# Tuning a minibinder against a tetracycline repressor domain

The target is a tetracycline repressor domain-containing protein from Desulfonema, and the sequence here may be just one domain of it. The binding site is a largely hydrophobic helical surface bordered by loops.

Target sequence: MDDLTDYLKTSISNVEDVESRMRAAVHSHVRFHLERQKENFIANSELRGLTSEHYKEIVKKRNEYELIFQGIIQEGNNKKVFSKGDVKILSYAILTLCTAGASWFKTSGRLTADEVAVIYENFILSGLKQGKI

Starting binder: SNFAVAFLSAAIKALASEMGEDEALKEMEKLVKEFKKTGGDEEDMKKFAEKATKIFEKYMKKLQDN

The predicted pose of the binder on its target:
């Protein structure tokens, strides 16, 4: 989780354009999960056996990570680049979609992790720009 | 509110266009119809997003295999 957050922040840190920043965030998120499928599976299994305090710490880190996406969505709403919407629910929907790659992606398939990430970027941005105001 | 439904519907339309077929769109239309029968609260919206994600997973896997 800390490695994902650092990877994401580095990827978006100097991207001034909000649409490009969301693309970078989605790209980083998808690539990280697809390139580290076994590590992500092990991390999810550890949640089931955790103490209450350790579980609360992981939830806190996930919430902090979600705030990064919420911030980009809020900025896009404010600048009228993205359609107006519920920032929390949209962030949840985006992260749910982008994390799902680990359930179906195969390195032996015809698409690379990078190509899959680009496809997800296109879907996400199409959705963000097509919502009603 | 309905913004998340609009977002996911537009995203699935883009996926269907990428595939050159409308199967994903038909599944999404069915899901939207079922969602309209709910109260539409935050929990209902999260379940909708999770089910929409399963549609994406199915058709992304198909895209990779083809």
């Amino acid at each position: 989780m800390d490695d994902l957050t650092d990877y994401l922040k580095t990827s978006i840190s100097n991207v001034e354009d909000v649409e490009s920043r969301m693309r970078a965030a989605v790209h980083s998120h998808v690539r990280f999960h697809l390139e580290r499928q076994k590590e992500n599976f092990i991390a999810n299994s550890e949640l089931r056996g955790l103490t209450s305090e350790h579980y609360k710490e992981i939830v806190k880190k996930r919430n902090e990570y979600e705030l990064i996406f919420q911030g980009i969505i809020q900025e896009g709403n404010n600048k009228k680049v993205f359609s107006k919407g519920d920032v929390k629910i949209l962030s949840y929907a985006i992260l749910t979609l982008c994390t799902a790659g680990a359930s179906w992606f195969k390195t032996s398939g015809r698409l690379t992790a990078d190509e899959v990430a680009v496809i997800y970027e296109n879907f996400i941005l199409s959705g963000l720009k097509q919502g009603k105001i | 509110s309905n913004f998340a439904v609009a977002f996911l519907s537009a995203a699935i339309k883009a996926l269907a266009s990428e595939m050159g077929e409308d199967e994903a769109l038909k599944e999404m239309e069915k899901l939207v119809k079922e969602f309209k029968k709910t109260g539409g609260d935050e929990e209902d919206m999260k379940k909708f997003a999770e089910k929409a994600t399963k549609i994406f997973e199915k058709y992304m896997k198909k895209l990779q295999d083809n």

The binder has 66 residues and meets the target with its first and third helices. Below, residues numbered up to 66 are the binder's, and higher numbers are the target's. Each round alters the parent sequence, meaning the best design so far. All structures and outcomes are computed predictions, with nothing measured at the bench.

## Round 1: L15->I and L63->T

L15, in helix 1, rests against target F123, while L63, in helix 3, hydrogen-bonds to R110 through its backbone. The variant underperforms in silico and is dropped. I15 and T63 keep those same interactions, so the contacts don't explain the decline.

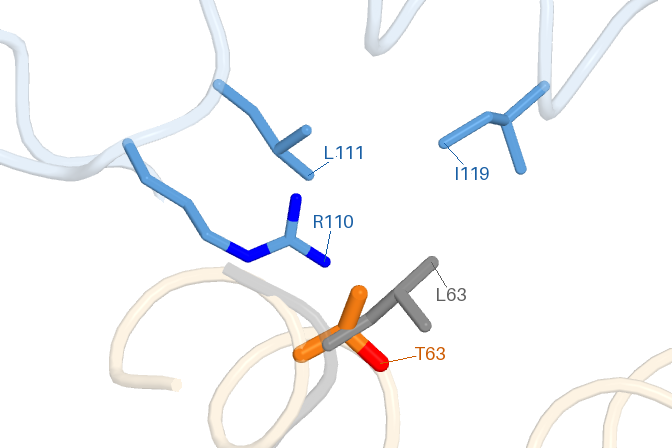
L63->T near target R110, L111 and I119, with the old side chain gray, the new one orange and target residues blue. These views use one predicted model apiece and draw its polar contacts as dashes; some don't hold up in repeat predictions, and the text doesn't count them.

## Round 2: A49->I and F56->L

Both positions are in helix 3, where A49 touches target Y92 and A93, and F56 lies against L97 and F123. This pair outperforms the parent sequence in silico and is carried forward.

I49 additionally reaches I89 and T96, and L56 keeps the phenylalanine's partners. Isoleucine plausibly fills space that alanine left empty, though neither swap is tested alone.

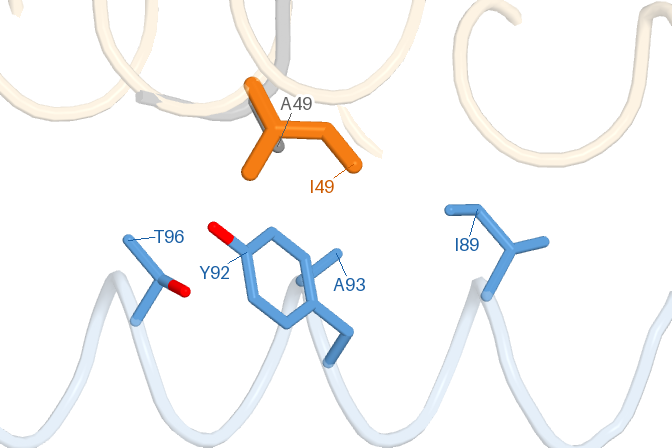
A49->I with target I89, Y92, A93 and T96.

## Round 3: F7->V

The ring of F7, in helix 1, nestles among target L90, A93, I94, L97, I124, G127 and L128. With valine there, the design underperforms in silico, so F7 stays. V7 retains only L90, G127 and L128, and is probably too short to fill this hydrophobic pocket.

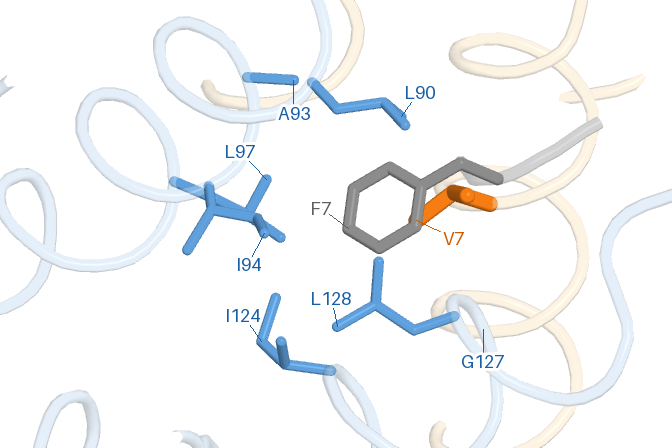
F7->V among target L90, A93, I94, L97, I124, G127 and L128.

## Round 4: F3->S and A11->G

In helix 1, F3 leans on the target's K84, G85 and D86, and A11 meets F123. In silico, the new design outperforms the parent sequence and replaces it.

S3 contacts G85 and L90 and hydrogen-bonds to the D86 backbone, which may suit this polar loop better than a ring does. G11 only grazes F123 and G127, while binder L8 and I12 now reach F123, perhaps because the helix can settle differently. Either swap could be responsible.

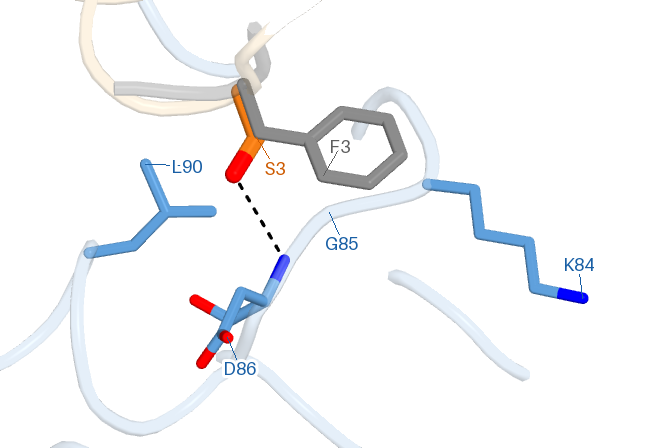
F3->S beside target K84, G85, D86 and L90.

## Round 5: G11->Y and E57->M

G11 sits just off target F123 and G127, and E57, in helix 3, lies against W104. The combination underperforms badly in silico, and neither swap is kept.

Y11 reaches L97, F123 and I124, and M57 touches A100, W104 and Y120. However, L8 and I12 lose F123, and S3 loses L90. The bulky tyrosine may push helix 1 out of position, although the methionine could also contribute.

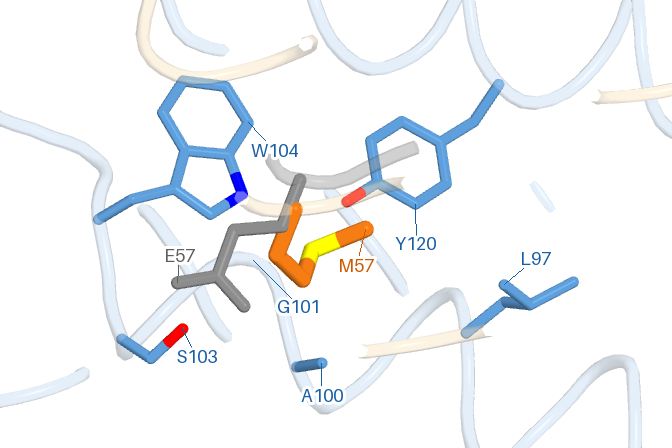
E57->M near target A100, S103, W104 and Y120.

## Round 6: F7->Y and L8->M

F7 occupies the pocket around target L90 and I124, and its neighbor L8 touches L97 and F123. This variant underperforms in silico by a wide margin and is discarded.

Y7 loses I94, L97 and L128, and M8 merely brushes F123. Tyrosine's hydroxyl is likely a poor fit for such a greasy pocket, though the swaps aren't separated here.

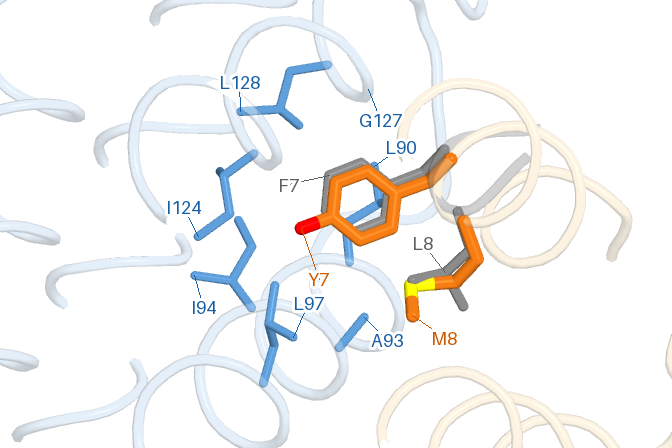
F7->Y and L8->M with target L90, A93, I94, L97, I124, G127 and L128.

## Round 7: A10->L and E50->Q

A10, in helix 1, touches target Q130, and E50, in helix 3, hydrogen-bonds to Y92. The parent sequence stays, as this pair heavily underperforms in silico.

Both interactions survive, and although binder K61 loses W104, the contacts offer little explanation for so large a drop. Leucine may crowd its site, or neutral glutamine may be a poorer partner for the tyrosine hydroxyl.

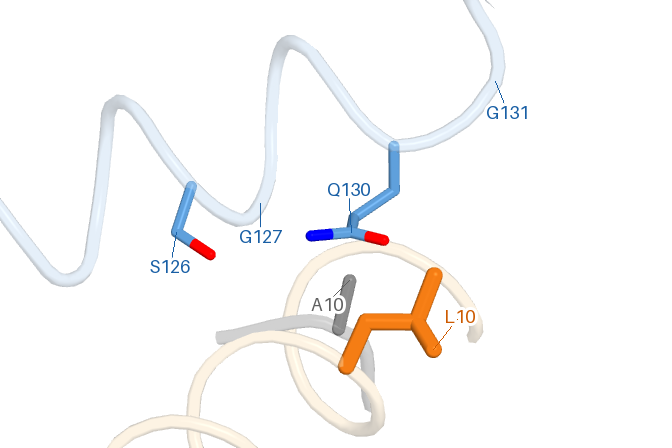
A10->L near target S126, G127, Q130 and G131.

## Round 8: L56->F and Q64->N

L56 now touches target Y120 and F123. Q64, at the end of helix 3, rests on W104 and G109 and hydrogen-bonds to the backbone of K106 and R110. The result is about even in silico, leaving the parent sequence in place.

F56 adds L97, and N64 adds backbone hydrogen bonding and packing with L111. Meanwhile, F7 and L8 lose L97, and E50 loses its bond to Y92. The gains and losses may cancel.

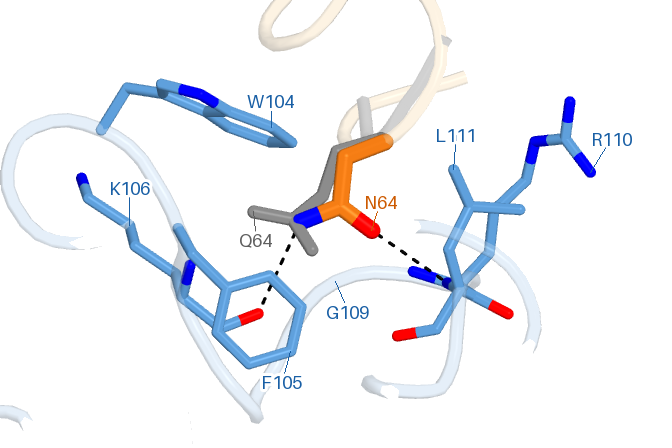
Q64->N beside target W104, K106, G109, R110 and L111.

## Round 9: F7->S and L8->A

F7 fills its hydrophobic pocket, and L8 covers target L97 and F123. With both shortened, the design severely underperforms in silico and is set aside.

S7 reaches only G127, hydrogen-bonding to its backbone, and A8 hardly meets F123. S3 also loses its target contacts, suggesting that the start of helix 1 depends on these hydrophobic anchors.

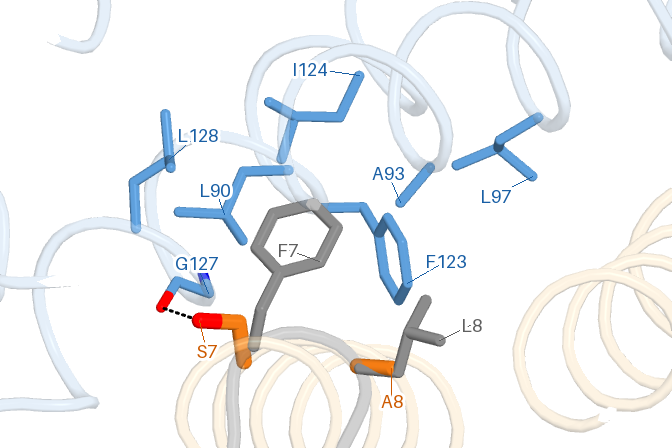
F7->S and L8->A with target L90, A93, L97, F123, I124, G127 and L128.

## Round 10: A24->L

A24 is in helix 2 and makes no steady contact with the target. The swap outperforms in silico and joins the parent sequence.

L24 makes no steady contact either, but binder I49 regains a contact with I89 that had lapsed since round 2. Any benefit is presumably indirect, perhaps through firmer packing of the binder's own helices.

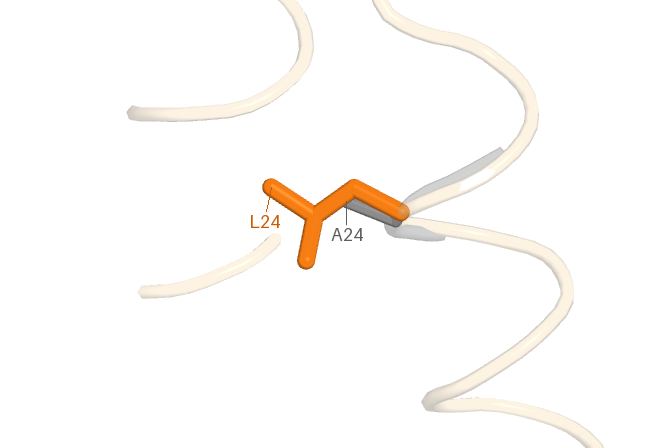
A24->L, with no target residue close enough to be drawn.

## Round 11: I12->F and E27->D

I12, in helix 1, touches target F123, while E27, in helix 2, has no steady target partner. Together the swaps outperform the parent sequence in silico, and both are adopted.

F12 stays on F123, and D27 remains off the interface. Elsewhere, L56 regains L97, while I49 loses I89 and Q64 loses a bond to L111. Ring-to-ring packing at F123 is an appealing explanation, but D27 may play a part.

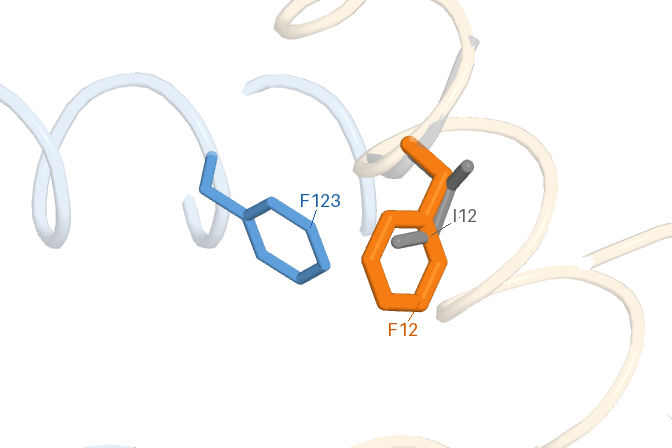
I12->F beside target F123.

## Round 12: K46->M and E57->V

In helix 3, K46 lies along target Y92. E57 now touches A100 and W104 and hydrogen-bonds to S103. The variant ties with the parent sequence in silico and is not adopted.

M46 keeps Y92, whereas V57 keeps only W104. Neither charge nor the S103 bond appears essential, unless the two swaps offset each other.

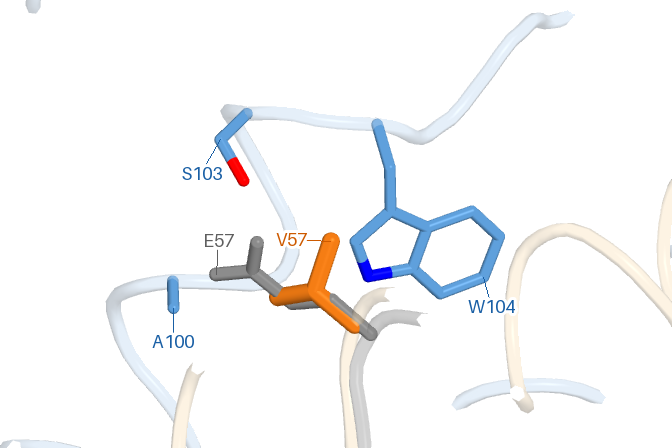
E57->V near target A100, S103 and W104.

## Round 13: L15->A and Q64->K

L15 contacts target F123, and Q64 sits against W104 while bonding to the backbone of the K106 to R110 loop. This design underperforms sharply in silico, so both original residues remain.

A15 still touches F123, but K64 keeps only W104 and loses the loop hydrogen bonds. Unlike an amide, lysine's side chain cannot accept a hydrogen bond, and its charge may be unwelcome near K106 and R110. The smaller alanine could add to the loss.

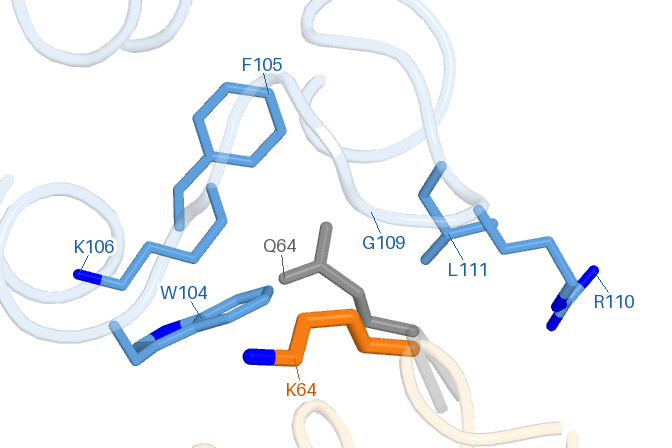
Q64->K beside target W104, K106, G109, R110 and L111.

## Round 14: L8->M and Q64->N

L8 touches target L97 and F123, and Q64 holds the loop following W104. There is little to choose between variant and parent sequence in silico, so nothing is carried forward.

M8 keeps both partners, and N64 again bonds to the backbone of K106, R110 and L111. Either amide seems to suit this loop. Methionine's apparent harmlessness here also points to Y7 as the likelier problem in round 6.

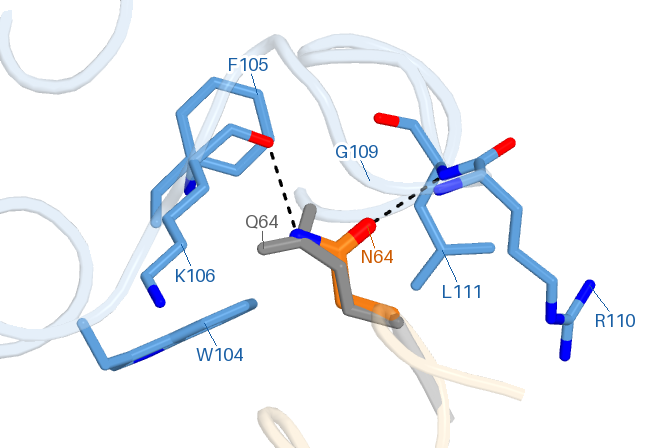
Q64->N with target W104, K106, G109, R110 and L111.

## Round 15: A14->L

A14, in helix 1, only skims target S126. Leucine leaves performance essentially unchanged in silico, and A14 is retained.

L14 contacts N122 and S126, and A10 gains a backbone hydrogen bond to S126. These polar neighbors probably give leucine little hydrophobic surface to bury.

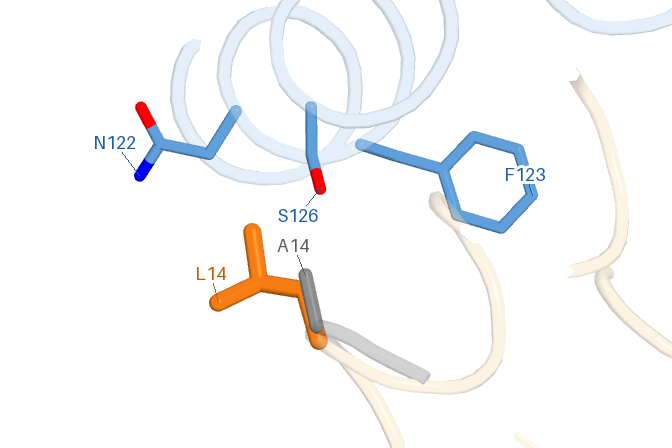
A14->L near target N122, F123 and S126.

## Round 16: F7->Y and F12->Y

F7 sits in the pocket lined by target I94, L97 and I124, and F12 rests on F123. Adding a hydroxyl to each ring yields a design that underperforms in silico, and the parent sequence stands.

Y12 keeps F123, but Y7 loses A93, I94, L97 and I124 and instead hydrogen-bonds to the backbone of S83, K84 and G85. L8 also loses L97 and F123. The hydroxyl at position 7 seems to draw the ring toward polar partners at the expense of burial, though Y12 may share the cost.

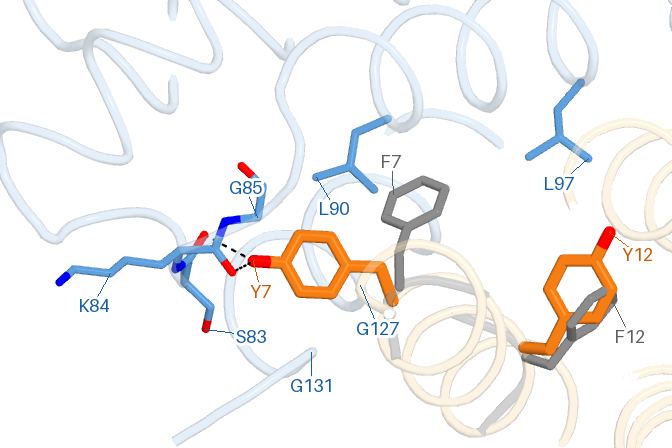
F7->Y and F12->Y with target S83, K84, G85, L90, L97, G127 and G131.

## What this target wants

The best design comes from round 11 and carries F3->S, A11->G, I12->F, A24->L, E27->D, A49->I and F56->L. It far outperforms the starting binder in silico, with a confidently predicted interface.

Final binder: SNSAVAFLSAGFKALASEMGEDELLKDMEKLVKEFKKTGGDEEDMKKFIEKATKILEKYMKKLQDN

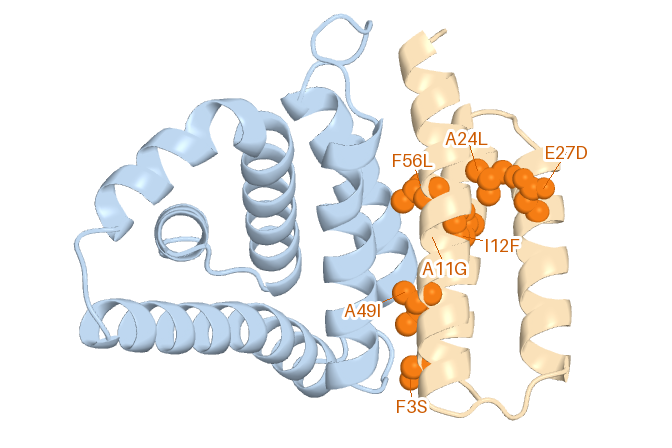
The final complex, with the target pale blue, the binder pale orange and side chains that differ from the start as orange spheres.

The predictions most clearly favor phenylalanine at binder position 7, filling the pocket around target L90, I94, L97 and I124. Around it, they favor hydrophobic L8, F12 and L15 against F123, small residues at 10 and 11, and serine at 3 beside the D86 backbone, though these preferences come from paired swaps.

Along helix 3, the favored design places I49 on Y92, A93 and T96, bonds E50 to Y92, and covers the surface from L97 to W104 and Y120 with T53, L56 and M60. An amide at 64, glutamine or asparagine, suits the backbone of the K106 to L111 loop. Away from the interface, leucine is preferred over alanine at 24.

The predictions argue against a smaller or hydroxyl-bearing side chain at 7, and more tentatively against bulk at 10 or 11 and lysine at 64.